Side-chain swaps in a minibinder against a UBC core domain-containing protein

The target is a UBC core domain-containing protein from Arthropoda: MAAKDVVIPRNFVLLQELEDGQKGSADGCITWGPENDSDMSLSHWRAVIVGPAHTPYANHMYNVGVNCGHNYPDERPTVRFLSAIRLNGVNETTGAVDPNKYPALSRWQRHYTIKTVLMELRAAMAAVRGNARHGQQSRLATAFH

The starting binder has 69 residues: MRRRRRLSEEELEELLEQMMEEGRSPREVYRIFIAAIVEEEDPEEREEVLAEEEPRLQRLWMRLRRRRQ

In silico complex, binder last:
């Protein structure tokens, strides 16, 4: 057993993500941190995604909840939008993100992180065209679904 | 039985603070910590020591992080 090949335990994986989340993504459009700073389990996270320009999500920040269970990072996290959003793979009522619609979740790898998932969600937002109201893409000006 | 070089919380906190000031990441700190345990502890006791020390290190890291803010 070589020391440099040691498996990093869950709590140190999440400590690393805690340090990374304070810096956020390089472009400043994504940050993440623990929902409760005193929760030693580091299971419950809150993230912010800045809506991409030139999309229906522009000029808005989206709150996202990420739950890292006891088997994280061997098992994927669960993800839920806390802000209202209309996005493929996201339940409009609960905000739950369908893992089968996002490769970072459906083909989770243990070296993926909270950042990995958030970046993929933002990329999906960036791919949507139009200047509809944030979280709603509407061909009809007053649709609230 | 001195094979347990358990640092006091104050000693460990001081060491951890120094490593954080040097810019070491949580992963790097864990690797340093595990290497010391492997060297100092019998194989059959390593898992028990790790189970006790991993939460302690996490608590100290988070305490020191709050002080930096």
């Amino acid at each position: 057993m070589a020391a440099k090949d040691v498996v990093i335990p869950r709590n140190f994986v999440l400590l690393q993500e805690l340090e990374d989340g304070q810096k956020g993504s390089a472009d400043g459009c994504i940050t993440w941190g623990p929902e409760n700073d005193s929760d030693m389990s580091l299971s419950h996270w809150r993230a912010v995604i800045v809506g991409p320009a030139h999309t229906p999500y522009a000029n808005h920040m989206y709150n996202v909840g990420v739950n890292c269970g006891h088997n994280y990072p061997d098992e994927r996290p669960t993800v839920r939008f806390l802000s209202a959003i209309r996005l493929n793979g996201v339940n409009e009522t609960t905000g739950a993100v369908d893992p089968n619609k996002y490769p970072a979740l459906s083909r989770w790898q243990r070296h993926y992180t909270i950042k990995t998932v958030l970046m993929e969600l933002r990329a999906a937002m960036a791919a949507v065209r139009g200047n509809a109201r944030h979280g709603q893409q509407s061909r009809l000006a007053t649709a609230f679904h | 039985m001195r094979r347990r070089r358990r640092l006091s919380e104050e000693e460990l906190e001081e060491l951890l603070e120094q490593m954080m000031e040097e810019g070491r990441s949580p992963r790097e700190v864990y690797r340093i910590f595990i290497a010391a345990i492997v060297e100092e502890e019998d194989p059959e006791e390593r898992e028990e020591v790790l189970a006790e020390e991993e939460p302690r290190l996490q608590r100290l890291w988070m305490r020191l992080r709050r002080r930096r803010q």

Every structure and binding outcome here is computed rather than measured.

The first candidate puts glutamate in place of Arg27 and valine in place of Ile34, both in the binder's second helix. Arg27 touches target Ile8 and Gln16, and Ile34 meets target Val6. Predicted binding is improved. Glu27 keeps only Ile8, Val34 still meets Val6, and binder Arg31 gains a hydrogen bond to the backbone of target Ala3. That bond may contribute, though neither swap is isolated. This becomes the parent sequence, the basis for each candidate unless one improves on it.

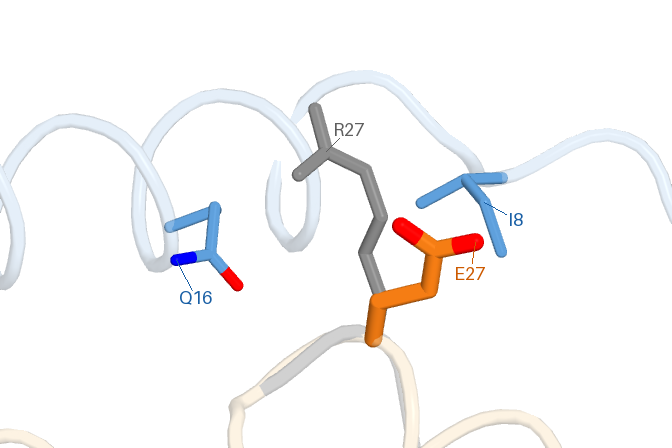
Glutamate (orange) in place of Arg27 (gray), with target Ile8 and Gln16 (blue). Here and below, any dashes link polar atoms that lie close in one sampled model; the discussion ignores those that don't recur across predictions.

Next come lysine in place of Tyr30 and glutamate in place of Arg59. Tyr30, in the second helix, lies against target Val6, Ile8, Pro9 and Phe12, while Arg59, in the third, touches target Met40. The pair is computed to be highly unfavorable. No reliable pose emerges, although a charge would plausibly suit tyrosine's nonpolar surroundings poorly.

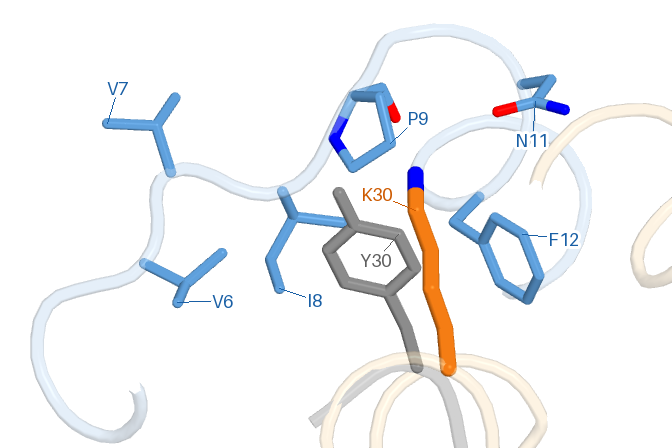
Lysine in place of Tyr30, overlaid on the parent's pose near target Val6, Ile8, Pro9 and Phe12.

In the third helix, phenylalanine goes in place of Gln58 and leucine in place of Arg65. Gln58 touches target Leu15 and hydrogen-bonds to Asn11 and the Met40 backbone; Arg65 meets target Leu18 and forms a salt bridge with Glu19. Predicted binding is essentially unchanged, and neither swap is kept. Phe58 contacts target Asn11, Phe12, Leu15, Met40 and Leu42, and Leu65 rests against Leu18 and Glu19, so nonpolar packing may offset the lost polar bonds.

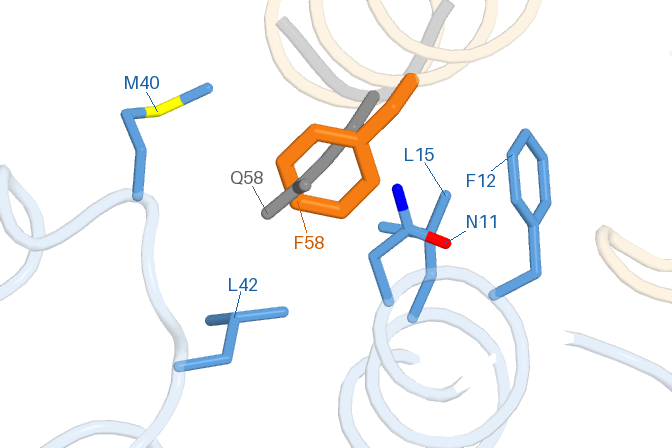
Phenylalanine in place of Gln58, with target Asn11, Phe12, Leu15, Met40 and Leu42.

Threonine in place of Tyr30 accompanies aspartate in place of Glu54. The tyrosine covers the patch around target Pro9, which Glu54 also touches from the third helix while making a backbone hydrogen bond with target Asn11. Predicted binding is greatly reduced. The binder cannot be placed with confidence; perhaps the shorter side chains leave that patch uncovered.

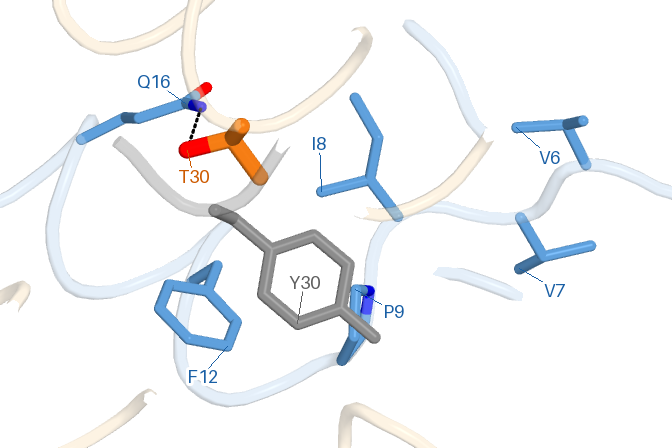
Threonine in place of Tyr30, with target Val6, Ile8, Pro9 and Phe12.

Another candidate has glutamine in place of Tyr30, on that same patch, and valine in place of Arg31, which touches target Ile8 and hydrogen-bonds to the backbone of Ala3 and Lys4. It is far inferior by the score. Gln30 keeps Pro9 and Phe12 but loses Val6 and Ile8, Val31 only grazes Ile8, and binder Val34 leaves Val6. The hold on the target's N-terminal loop appears to loosen.

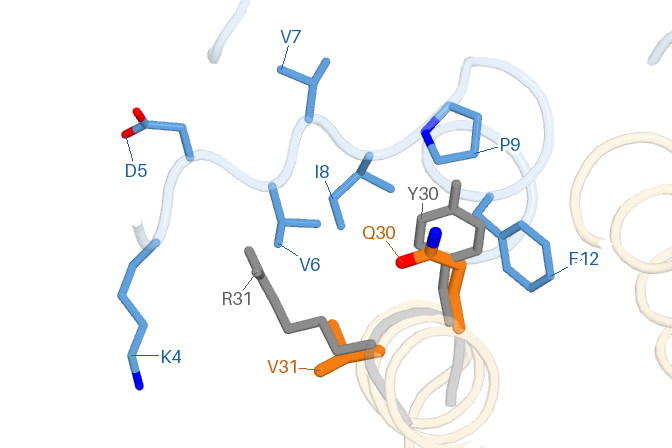
Glutamine and valine in place of Tyr30 and Arg31, with target Lys4 through Pro9 and Phe12.

Serine goes in place of Pro26, which sits in the second helix against target Leu15, Gln16 and Glu19, and methionine in place of Tyr30, over target Pro9 and Phe12. Together they are predicted to be very harmful. There is no trustworthy pose to inspect, but both swaps exchange a rigid ring for a more flexible residue, which may weaken packing.

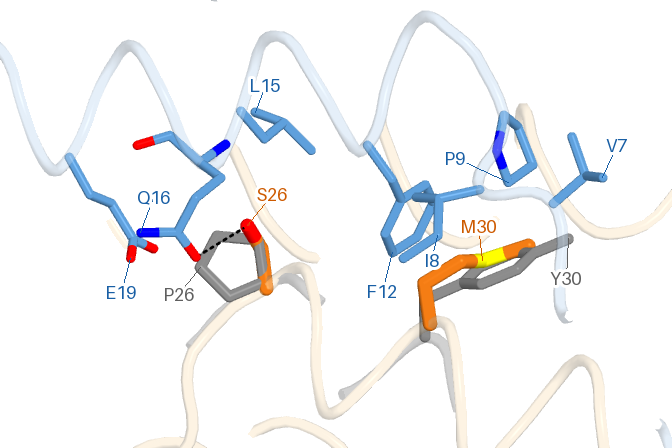
Serine and methionine in place of Pro26 and Tyr30, with target Pro9, Phe12, Leu15, Gln16 and Glu19.

Tyrosine in place of Arg31 is paired with lysine in place of Arg65. The first arginine bonds to the target backbone at Ala3 and Lys4, and the second engages target Leu18 and Glu19. This is predicted to diminish binding sharply. Tyr31 retains only target Ile8, while Lys65 keeps the salt bridge but loses Leu18. Either the missing backbone bonds or the lost packing could be responsible.

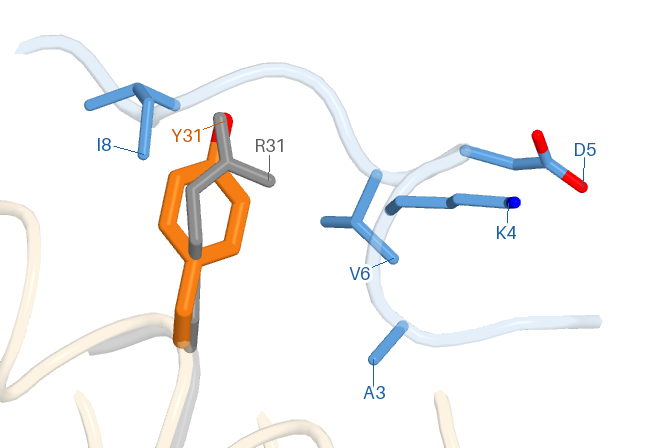
Tyrosine in place of Arg31, with target Ala3, Lys4 and Ile8.

The next candidate carries phenylalanine in place of the binder's own Leu15, in the first helix, and asparagine in place of Glu53, in the third. Neither old residue touches the target consistently. The swaps are predicted to boost binding, and both join the parent sequence. The new residues also lack steady contact. Binder Ser25 gains a hydrogen bond to target Gln16, but the contacts do not explain how the swaps help.

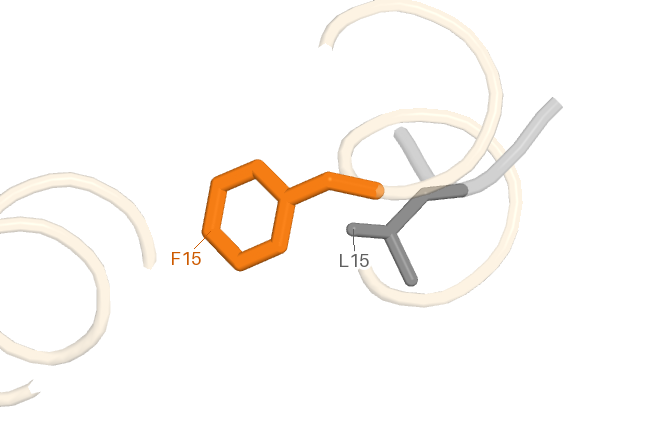
Phenylalanine in place of binder Leu15, with no target residue near enough to draw.

On this parent, leucine goes in place of Val34, which touches target Val6, and valine in place of Gln58, which spans target Asn11, Leu15 and Met40. The result is computed to be strongly unfavorable. Leu34 still meets Val6, but Val58 reaches only Leu15. Valine is probably too short to bridge the target's helix and its Met40 loop as glutamine and phenylalanine do.

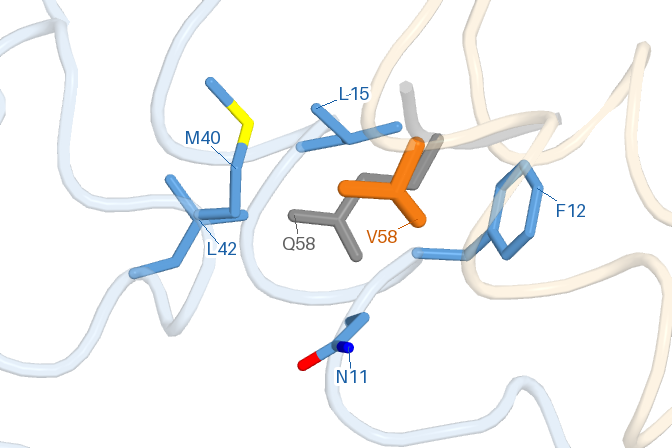
Valine in place of Gln58, with target Asn11, Leu15 and Met40.

Aspartate is tried in place of both Glu27, which contacts target Ile8 and Gln16 in this parent, and Glu54, which contacts target Pro9 and Asn11. Predicted binding is much reduced. The backbone hydrogen bonds survive, but Asp27 loses Ile8 and Asp54 loses Pro9. Since charge is preserved, side-chain length or aspartate's weaker helix preference is a likelier cause.

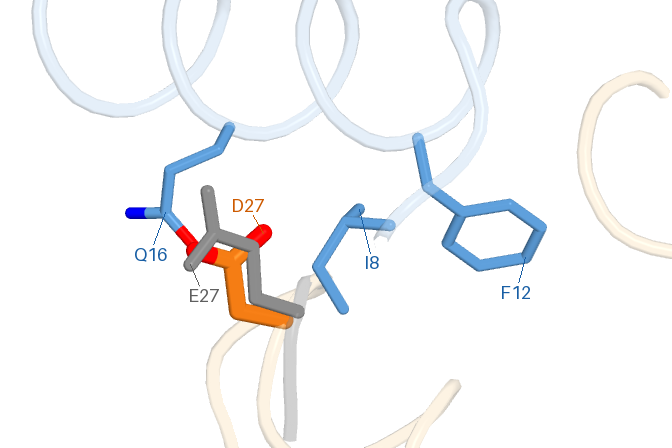
Aspartate in place of Glu27, with target Ile8, Phe12 and Gln16.

Threonine in place of Tyr30 now comes with phenylalanine in place of Arg46. Here Tyr30 rests on target Val6, Pro9 and Phe12, while Arg46, in the third helix, just brushes target Met1. By the score, this candidate is far inferior. Its pose is uncertain, but with Arg46 so peripheral, removal of the tyrosine ring is the stronger suspect.

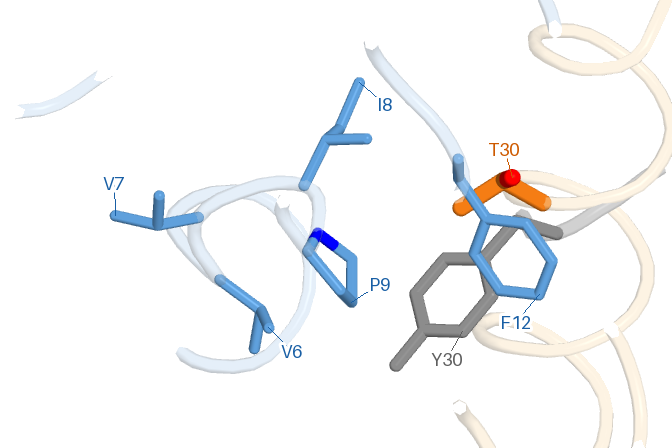
Threonine in place of Tyr30, with target Val6 through Pro9 and Phe12.

Isoleucine returns in place of Val34, beside target Val6, with glutamate in place of Gln58, which links target Asn11 and Met40. The combination is predicted to be very harmful. Ile34 keeps Val6, and Glu58 keeps target Asn11 and Leu15 but loses Met40. Unlike glutamine's amide, a carboxylate cannot donate a hydrogen bond to a backbone carbonyl, and it offers no ring to compensate, which may explain the loss.

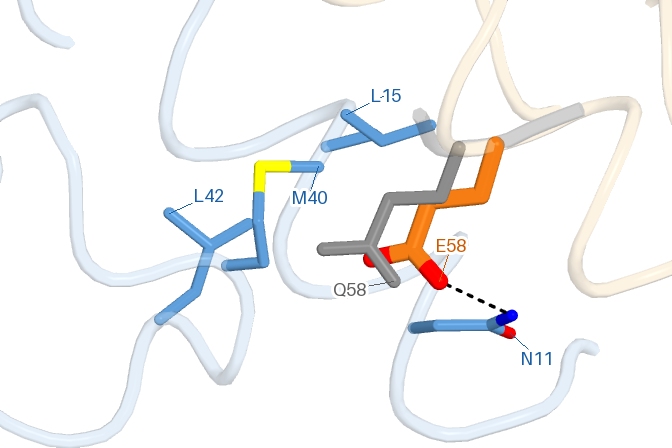
Glutamate in place of Gln58, with target Asn11, Leu15, Met40 and Leu42.

Arginine returns in place of Glu27, next to target Ile8 and Gln16, alongside isoleucine in place of Glu54, next to target Pro9 and Asn11. The pair is predicted to be roughly neutral, so the parent sequence stands. Arg27 holds Gln16 but not Ile8. Ile54 lacks the backbone hydrogen bond yet lies against target Pro9, Asn11 and Phe12, and this broader packing may balance the losses.

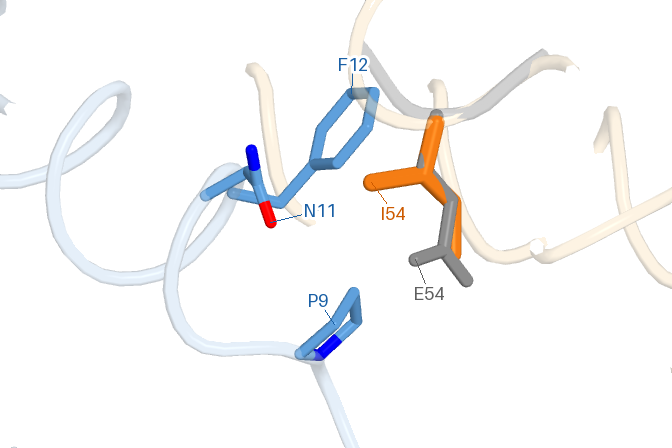
Isoleucine in place of Glu54, with target Pro9, Asn11 and Phe12.

Threonine goes in place of Ser25, a loop residue hydrogen-bonded to target Gln16, and phenylalanine in place of Arg31, the partner of target Ala3, Lys4 and Ile8. Predicted binding is reduced. Thr25 preserves its bond, whereas Phe31 leans on Ala3 and Lys4 without hydrogen bonding and leaves Ile8. Exposed backbone probably suits arginine's donor groups better than a nonpolar ring.

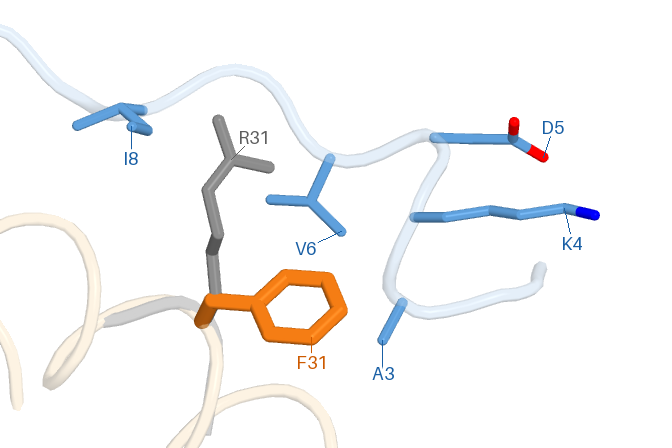
Phenylalanine in place of Arg31, with target Ala3, Lys4 and Ile8.

Glutamate in place of Pro26 is combined with isoleucine in place of Arg65. Both old residues contact target Glu19, with Pro26 also on target Leu15 and Gln16, and Arg65 on Leu18 and Gln22. The swaps are predicted to diminish binding severely. No dependable pose results. Adding an acid near Glu19 while removing its positive partner could create repulsion.

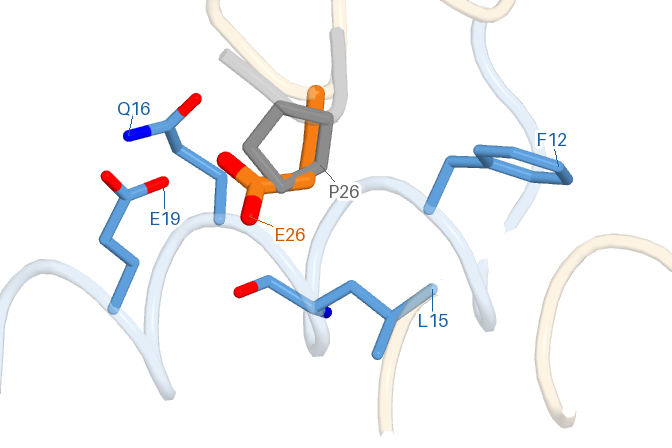
Glutamate in place of Pro26, with target Phe12, Leu15, Gln16 and Glu19.

A further candidate has glutamine in place of Arg31, which bonds to target Ala3 and Lys4, and isoleucine in place of Val34, which meets target Val6. It is inferior by the score. Ile34 maintains its contact, but Gln31 merely skims target Ile8. Glutamine can donate hydrogen bonds, yet it seems to lack the reach needed here.

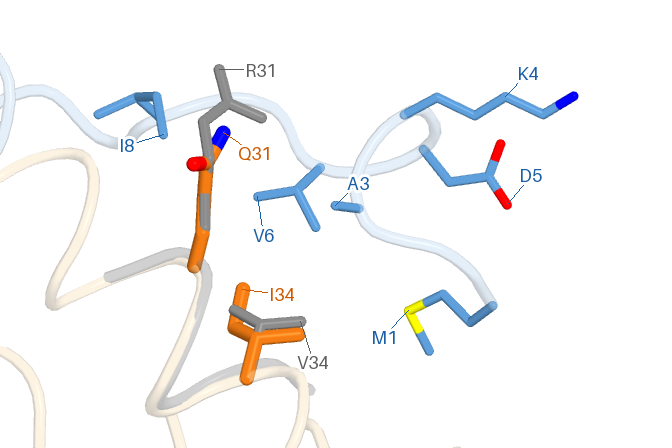
Glutamine and isoleucine in place of Arg31 and Val34, with target Ala3, Lys4, Val6 and Ile8.

Threonine in place of Ser25, the partner of target Gln16, is next joined by methionine in place of Arg65, which engages target Leu18, Glu19 and Gln22. This is computed to be unfavorable. Thr25 scarcely reaches Gln16, and Met65 lies against Leu18 and Glu19 without the salt bridge or the Gln22 hydrogen bond. Polar losses at either site may matter, with no Phe58 to compensate as it perhaps does for Leu65.

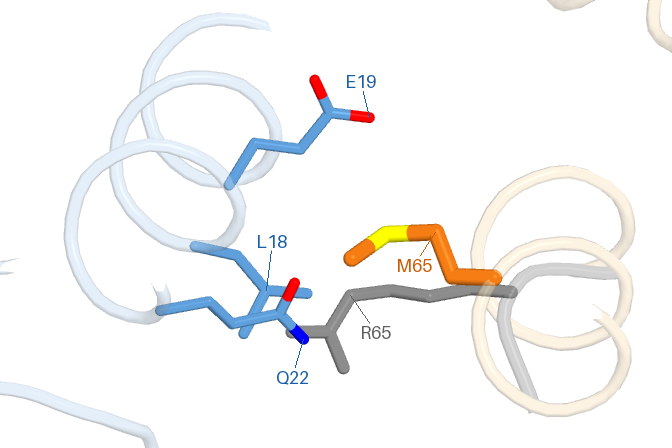
Methionine in place of Arg65, with target Leu18, Glu19 and Gln22.

Tryptophan goes in place of Tyr30, over target Val6, Pro9 and Phe12, and leucine in place of Trp61, a third-helix residue that covers target Leu15 and hydrogen-bonds to Glu19. Predicted binding is steeply reduced. Trp30 trades Val6 for target Ile8, while Leu61 only grazes target Phe12 and Leu15. Leucine likely underfills the space, though the larger ring at position 30 may share the blame.

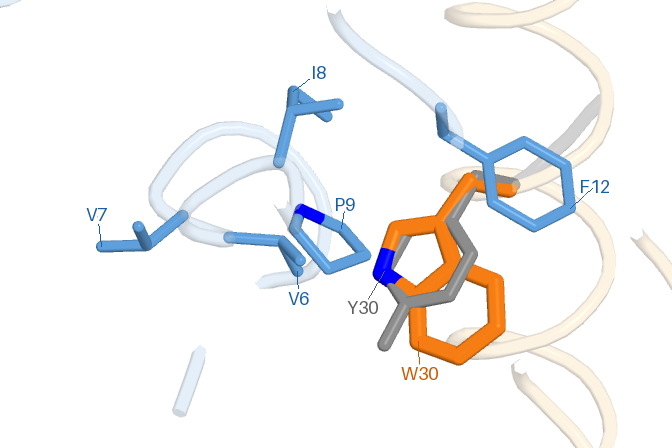
Tryptophan in place of Tyr30, with target Val6, Ile8, Pro9 and Phe12.

Threonine in place of Ser25, beside target Gln16, is paired with glutamate in place of Met62, which extends from the third helix among target Leu15, Met40 and Leu42. The candidate is predicted to be highly harmful to binding. Thr25 keeps its hydrogen bond, but Glu62 loses Leu42, and binder Arg65 leaves target Leu18. The probable cost is placing a charge in a hydrophobic cluster.

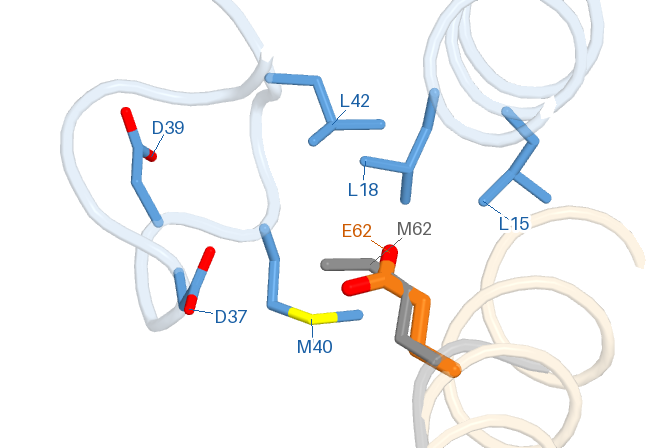
Glutamate in place of Met62, with target Leu15, Leu18, Asp37, Asp39, Met40 and Leu42.

The best design by prediction carries Phe15, Glu27, Val34 and Asn53: MRRRRRLSEEELEEFLEQMMEEGRSPEEVYRIFVAAIVEEEDPEEREEVLAENEPRLQRLWMRLRRRRQ

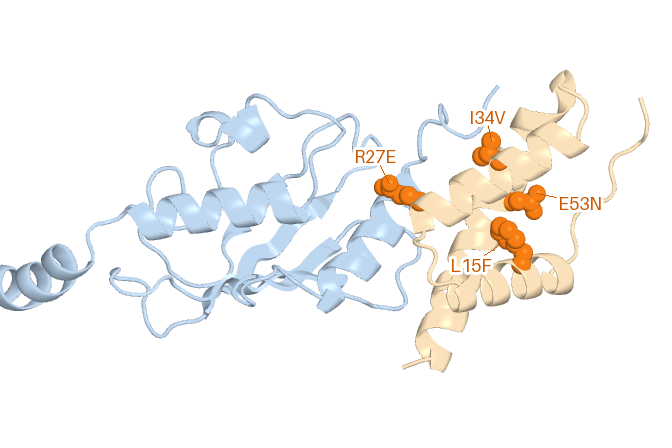
The final complex, with the target pale blue, the binder pale orange and side chains that differ from the start as orange spheres.

The predictions favor a binder whose second helix holds the target's N-terminal loop. Tyr30 covers target Val6, Pro9 and Phe12, Arg31 supplies long hydrogen-bond donors for the target backbone at Ala3 and Lys4, and Val34 adds a small nonpolar contact with Val6. Every candidate replacing Tyr30 or Arg31 is computed to be inferior, although each carries a second swap. Around target Gln16, the favored binder residues are a hydrogen-bonding Ser25, a compact Pro26 and Glu27.

In the third helix, the predictions favor a residue at 54 that reaches target Pro9 and one at 58 that spans target Asn11 to Met40. Glutamate and glutamine serve, with isoleucine and phenylalanine respectively tolerated in the pairs tried. Bulky Trp61 and nonpolar Met62 cover target Leu15, and Arg65 combines packing on target Leu18 with a salt bridge to Glu19. The paired swaps suggest avoiding shorter side chains that lose these contacts, lysine at 30, and acids at 26, 58 or 62. Positions outside the interface also deserve attention, since Phe15 and Asn53 together improve predicted binding without steady target contact.